# Side chains and strand pairing in a minibinder for the TBC1D9 GRAM domain

A tryptophan on a short helix, surrounded by aliphatic side chains, is the landmark of the site studied here on the GRAM domain of human TBC1 domain family member 9. A 93-residue minibinder was edited against this site. All structures were computed, and every outcome reflects a model's assessment of the predicted interface rather than a measurement.

Target sequence: VKFHRLFGMPEEEKLVNYYSCSYWKGKVPRQGWMYLSINHLCFYSFLMGREAKLVIRWVDITQLEKNA

Starting binder: SKALKKFVKKNGGVVLAFNIPKKGGKKDGIFFDDAFKTEKDIKVFKKDIKIIFMFMAKAKGKKPSKKEQKEIDEFADDVFDDLLKAIKKKKSQ

This is the structural model for those sequences.
């Protein structure tokens, strides 16, 4: 699976699932893919020659809520 | 953000917001509307929502209490309901 190579993850970081989504930080969305793994929440986008990678450890997330 | 809330209100779907204190305490949002075509897809996502809470708790060395698990189940149900509404709205257009 491309997840491990894409994010430089060891094989032990098992991928649970992935979803098409848009990432919103401020006013401009970035269309891409969310990857759900055992220790990380990851996001990847590659549009118009611009790459965005986000890797967040579950331990660093304090709250998950609906409707930001 | 106001832009995200306006977009969701106009188009339907669900925003999941997460708080990462090390990034200045602001919440980032992930929007899901066209990722799901069927109720089955949403059921899979509902299960994954519960898994996310399990991962967050486990990473901090915790187990959810029975009360916390009920709140997690209710949260997952709320997300499921909102996504189901979004699918039905698109089918009726």
């Amino acid at each position: 699976v491309k997840f491990h190579r894409l994010f430089g993850m060891p094989e032990e970081e098992k991928l649970v699932n992935y979803y098409s989504c848009s990432y919103w930080k401020g006013k401009v969305p970035r269309q891409g893919w969310m990857y759900l793994s055992i220790n990380h929440l990851c996001f990847y986008s590659f549009l118009m020659g611009r790459e965005a990678k986000l890797v967040i450890r579950w331990v660093d997330i304090t709250q998950l809520e609906k409707n930001a | 953000s106001k832009a995200l809330k306006k977009f969701v209100k106009k188009n339907g779907g669900v925003v999941l917001a997460f708080n990462i204190p090390k990034k200045g305490g602001k919440k980032d949002g992930i929007f899901f509307d066209d990722a799901f075509k069927t109720e089955k897809d949403i059921k899979v996502f509902k299960k994954d929502i519960k898994i996310i809470f399990m991962f967050m708790a486990k990473a901090k060395g915790k187990k959810p209490s029975k009360k916390e698990q009920k709140e997690i189940d209710e949260f997952a149900d709320d997300v499921f309901d909102d996504l189901l509404k979004a699918i039905k709205k698109k089918k009726s257009q």

In the starting model, binder helix 2 covered that tryptophan, W58, and reached target Y19. Binder strand 1 paired with target T62 to N67, and strand 2 with target S22 and W24. Helix 1 lay against target W24, and helix 3 against target K66. Each round edited the parent, meaning the best binder design so far.

## Helix 2 and the adjoining strands

Round 1 combined G29L, F31V and I52M: a better binder, by prediction. On strand 2, L29 and V31 preserved the backbone hydrogen bonds to target W24 and S22, and V31 also leaned on W24. On helix 2, M52 kept the isoleucine's contacts with target L36 and W58 and extended to M34 and L64. The longer, flexible methionine may have filled this hydrophobic patch more completely, although no edit was isolated. All three were carried forward.

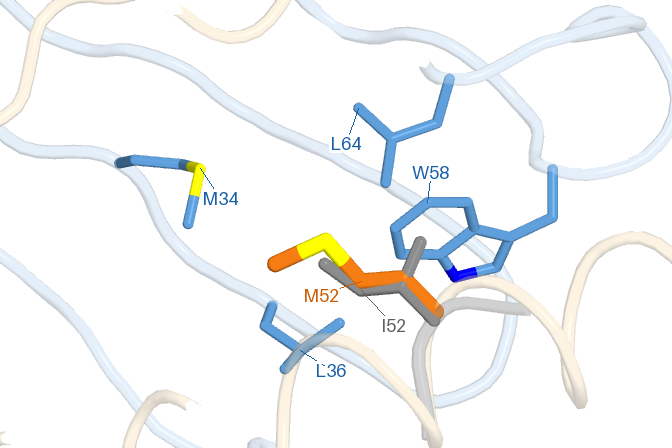
I52M among target M34, L36, W58 and L64, with the old side chain gray, the new one orange and target residues blue. Dashes in these pictures mark polar contacts in a single prediction; some don't hold up in repeat predictions, and the text doesn't count them.

What N19E, K23I and M56F produced in round 2 was weaker predicted binding. On strand 1, E19 bonded to target T62 and Q63 as before, while loop residue I23 removed a positive charge near target K25. On helix 2, F56 kept target I61 but exchanged W58 for T62, Q63 and L64. A rigid ring may have fitted less well than methionine, but the cause was not isolated. The parent stayed.

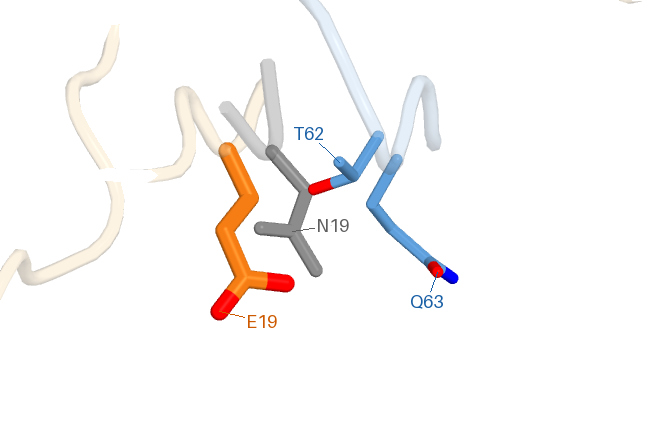
N19E beside target T62 and Q63.

When round 3 introduced N19S, D48I and F55V, modelled binding was weakened. S19 added a hydrogen bond to target E65. On helix 2, I48 replaced the aspartate's hydrogen bonds to target N17 and Y19 with broader nonpolar contact, and V55 retained target W58 but lost V16, L36 and I38. Either loss could have mattered, and the set was dropped.

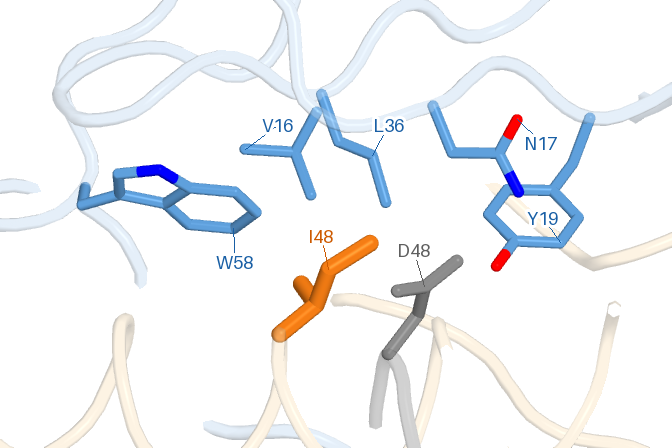
D48I with target V16, N17, Y19, L36 and W58.

In round 4, the prediction was that binding would stay about the same if V44I were introduced. Either side chain at this helix 2 position only grazed target N17 and Y19, so the extra carbon presumably had little to bury against. Valine remained.

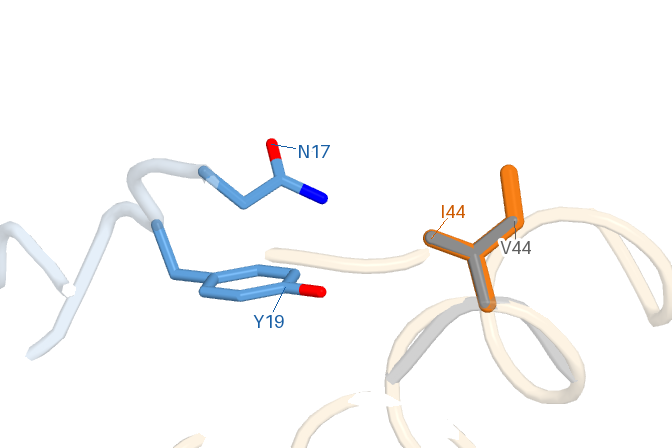
V44I near target N17 and Y19.

F55L, in round 5, probably made no difference to predicted binding. Leucine held target I38 and W58 but gave up V16 and L36, while binder I51 picked up V16. The aromatic ring thus seemed dispensable, though the parent kept it.

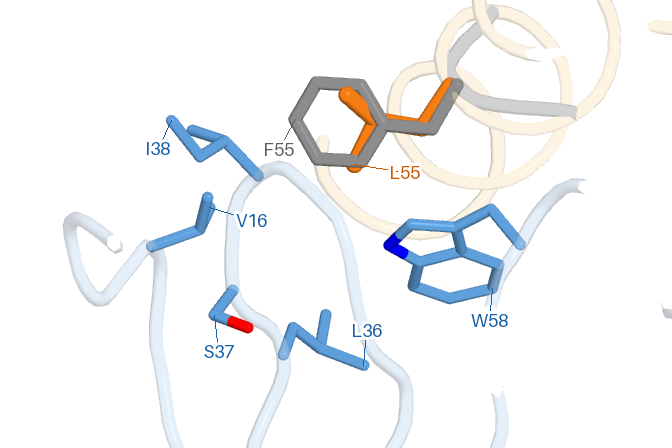
F55L with target V16, L36, S37, I38 and W58.

Set against the parent, the A17R and A35F variant of round 6 was computed to be equivalent. On strand 1, R17 made the same backbone bond to target E65 as alanine, and loop residue F35 still met only target S20. Neither larger side chain found a new partner, and neither was kept.

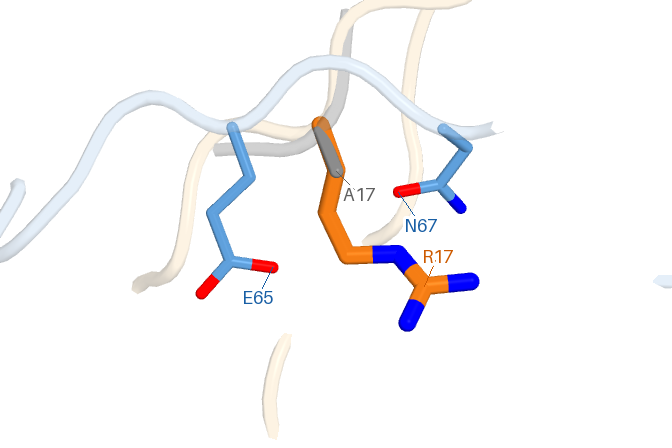
A17R near target E65 and N67.

Round 7 tried N19L, A35N and A59F: no change in expected binding. L19 lost the backbone bonding to target T62 but rested against Q63 and E65. N35 left target S20, and F59 on helix 2 left target W58 and V59. The contacts do not explain why these losses cost so little. The parent stood.

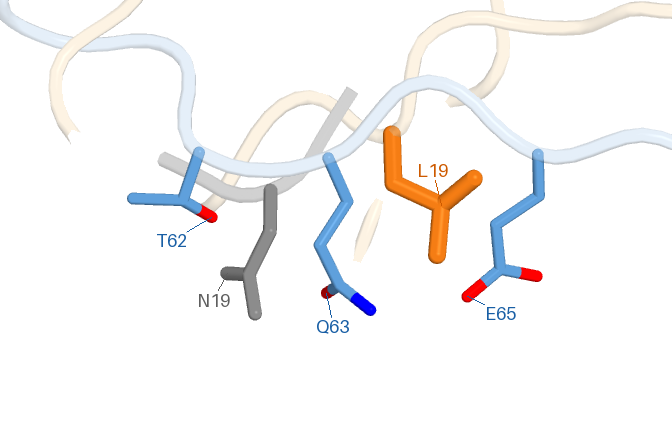
N19L with target T62, Q63 and E65.

## Strand 1 and the contacts of helix 2

What P21I produced in round 8 was tighter predicted binding. Proline had simply rested on target T62, whereas I21 formed backbone hydrogen bonds with T62 and Q63 and lay against Q63 and E65. Proline lacks an amide hydrogen, while isoleucine has one and favors strands, which plausibly explains the gain. The pairing also slid by two residues, bringing binder N19 opposite target E65 and binder A17 opposite target N67. P21I was carried forward.

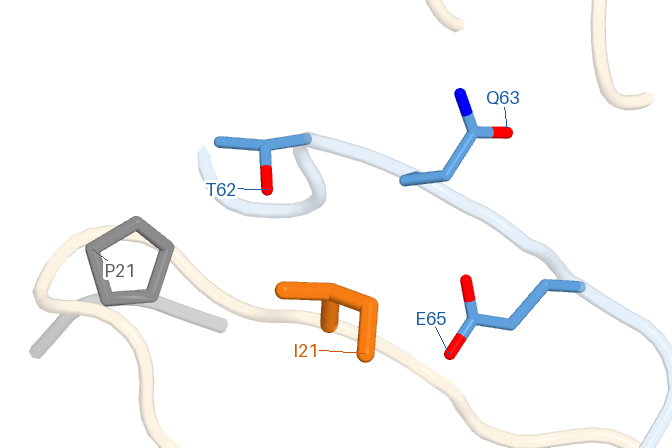
P21I with target T62, Q63 and E65, the old binder superimposed on the new pose.

When N19Y, D28E and D48F entered the parent in round 9, predicted binding was greatly weakened. Y19 kept its backbone bond to target E65 but lost the asparagine's other hydrogen bonds to E65 and N67. On strand 2, E28 still bonded to target Y23. F48 spread over more surface but forfeited the hydrogen bonds to target N17 and Y19. The echo of round 3 suggested, without proof, that nonpolar bulk could not replace those bonds. The edits were discarded.

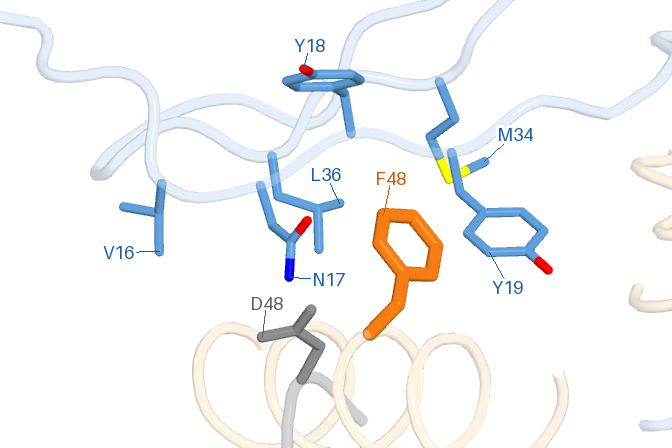
D48F among target N17, Y18, Y19, M34 and L36.

Round 10 indicated that if A59I were introduced, modelled binding would hold roughly level. Alanine had touched target W58 and V59, whereas isoleucine found no consistent partner, and binder A57 now met V59. As in round 7, the contacts of this position appeared expendable. Alanine stayed.

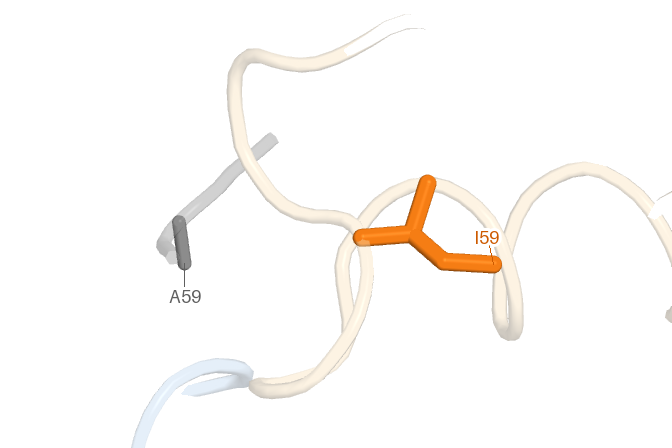
A59I with the old binder overlaid on the new pose and no target residue near enough to draw.

## Strand 1, its loop and strand 2

Together, A17R and K22R in round 11 probably improved predicted binding slightly. R17 kept the backbone pairing with target N67, settled against that residue and added a hydrogen bond to the backbone of A68. At the other end of strand 1, K22 had sat near the like-charged target K25, whereas R22 lay on target I56. Arginine's reach may have helped at either end, and both edits were carried forward.

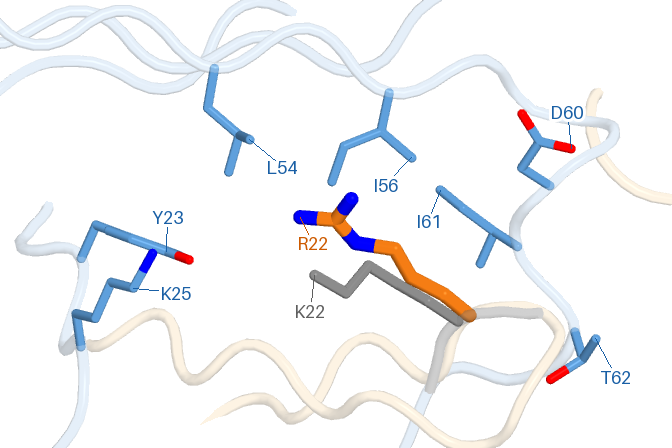
K22R with nearby target residues including K25, I56 and D60.

Against this parent, round 12's R17G, R22E and V44T were computed to be far worse. G17 retained only the backbone bond to target N67, E22 merely brushed target I56 and D60, and T44 stayed as peripheral as valine. Binder N19 also lost its pairing with target E65. Glycine may have loosened the strand, and glutamate may have been repelled by target D60. None was kept.

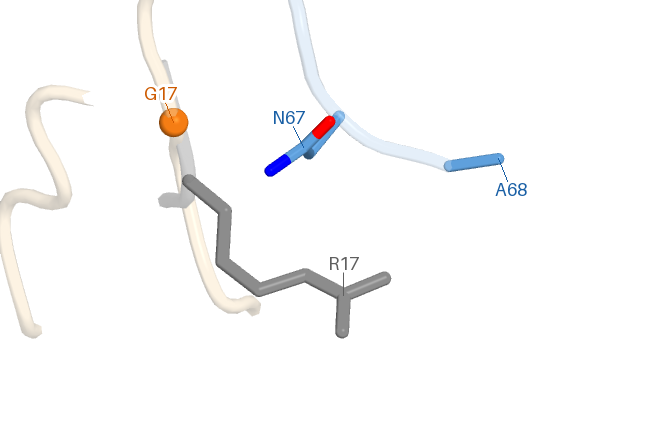
R17G beside target N67 and A68.

Round 13 paired K23E with D81K: no change in predicted binding. In the loop, E23 lost the lysine's salt bridge to target D60 and its contact with T62, but kept the backbone bond to D60, suggesting that the charge pair was not essential. Position 81, on helix 3, had no stable target contact in either form. The parent was retained.

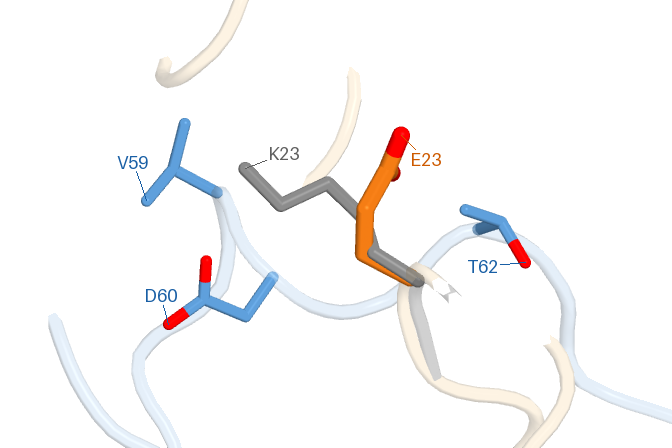
K23E near target V59, D60 and T62.

What N19Y and R22K produced in round 14 was essentially unaltered binding in the model. Y19 remained paired with target E65, while its side-chain hydrogen bond went to N67 instead. K22 lay on target I56 as arginine had. Neither was adopted, but tyrosine's tolerance here made it a less likely cause of the decline in round 9.

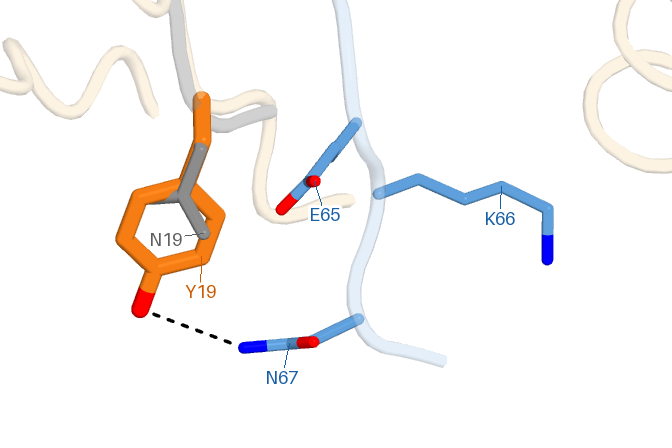
N19Y with target E65, K66 and N67.

When round 15 introduced K23E, G24N and V31I, predicted binding was left essentially unchanged. E23 again gave up the salt bridge to target D60 while preserving the backbone bond, and loop residue N24 stayed clear of the target. I31 reproduced valine's contacts with target S22 and W24, as a similar branched side chain might. The parent remained.

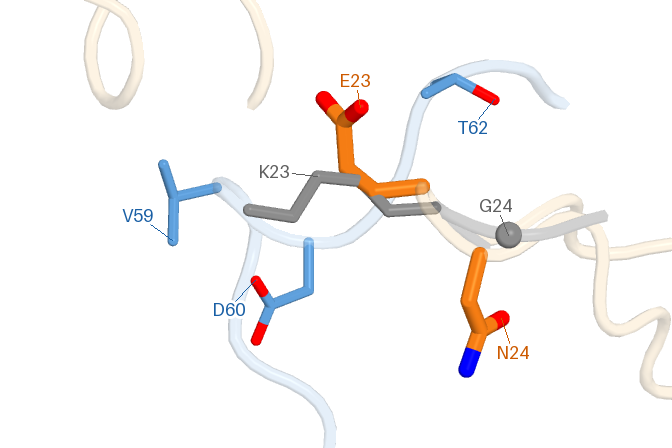
K23E and G24N near target V59, D60 and T62.

If R17A, N19L and V31F were introduced, round 16 predicted, binding would stay about the same. A17 and L19 shed their predecessors' side-chain contacts but kept the backbone bonds to target N67 and E65. F31 met target S22 and W24 as valine had. Backbone pairing seemed to matter more here than these particular side chains, and the edits were set aside.

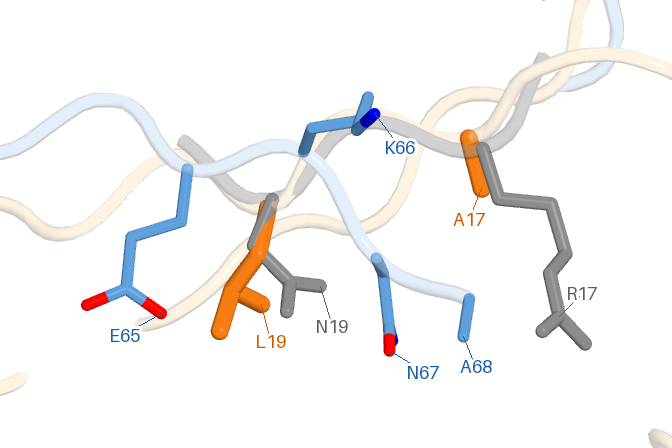
N19L and R17A along target E65, K66, N67 and A68.

N19W, alone in round 17, probably made no difference to computed binding. Tryptophan kept the backbone bond to target E65 and traded the asparagine's side-chain interactions there for contact with N67. The position evidently had room for bulk without rewarding it, and asparagine stayed.

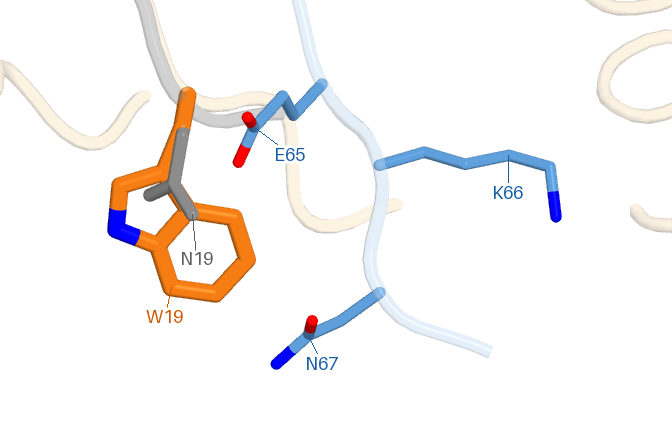
N19W beside target E65, K66 and N67.

Compared with the parent, round 18's A3E, K23I and I30F came out equivalent in the prediction. On helix 1, E3 made firmer contact with target K27 than alanine had. I23 kept the lysine's contacts apart from the salt bridge. On strand 2, F30 held target Y23 and exchanged C21 for M34 and F43, perhaps an even trade of nonpolar surface. The set was not adopted.

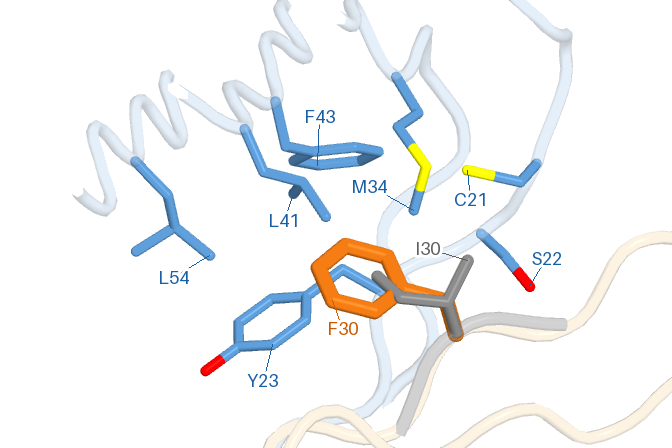
I30F with surrounding target residues including C21, Y23, M34 and F43.

Round 19 joined N19Y to D28I: no change in modelled binding. I28 lost the aspartate's hydrogen bond to target Y23 but lay against Y23 and I56. Strand 1 slid back, so that Y19 paired with target T62 and Q63, and binder V15 replaced R17 opposite target N67. Both alignments thus seemed workable, and the shift alone may not explain round 8. The parent stood.

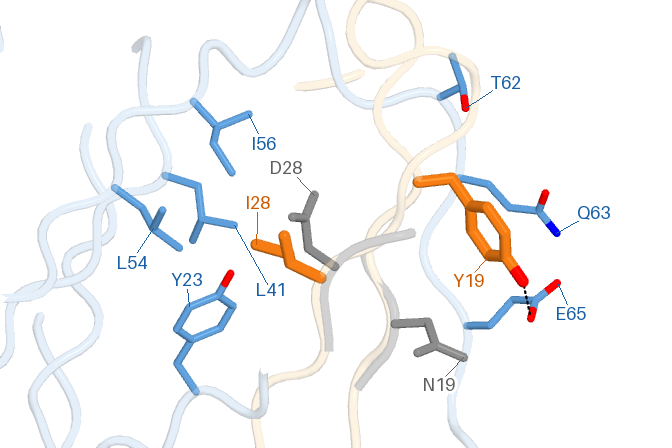
N19Y and D28I with target Y23, I56, T62, Q63 and E65, the old binder superimposed on the new pose.

## The interface as a whole

The best design was that of round 11, carrying A17R, P21I, K22R, G29L, F31V and I52M. It was predicted to bind far better than the starting design, and its interface was modelled with confidence.

Best design: SKALKKFVKKNGGVVLRFNIIRKGGKKDLIVFDDAFKTEKDIKVFKKDIKIMFMFMAKAKGKKPSKKEQKEIDEFADDVFDDLLKAIKKKKSQ

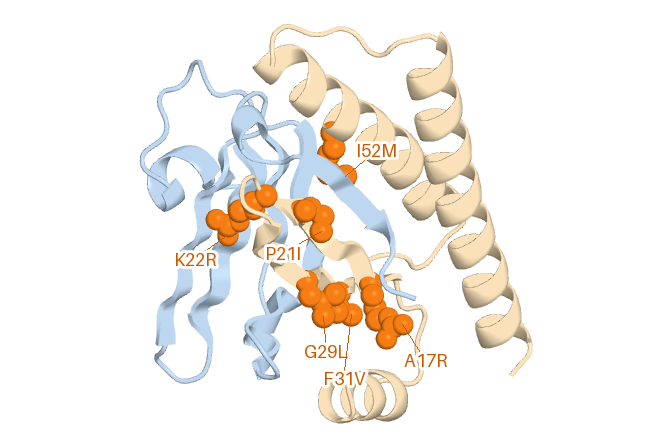
The whole final complex, with the target pale blue, the binder pale orange and side chains that differ from the start as orange spheres.

The predictions favor a binder that pairs its backbone with both target strands, around S22 to W24 and T62 to N67. The clearest evidence was at binder position 21, where replacing proline with strand-forming isoleucine gave the only gain traceable to a single edit. Binder position 19 accepted asparagine, leucine, tyrosine or tryptophan, and position 31 accepted valine, isoleucine or phenylalanine. Arginines at binder positions 17 and 22 helped slightly as a pair, although alanine and lysine, respectively, were tolerated.

On binder helix 2, the favored design covered the patch around target W58 with methionines at 52 and 56 and a large hydrophobic residue at 55, where leucine served as well as phenylalanine. Aspartate at binder position 48 supplied hydrogen bonds to target N17 and Y19. Binder F32, F36 and F45 surrounded target Y19, and binder D78 and D82 formed salt bridges with target K66, but these were never varied.

The predictions argue against proline at binder position 21. More tentatively, because these edits came in groups, they argue against glycine at 17, an acid at 22, phenylalanine at 56 and a hydrophobic replacement for the aspartate at 48.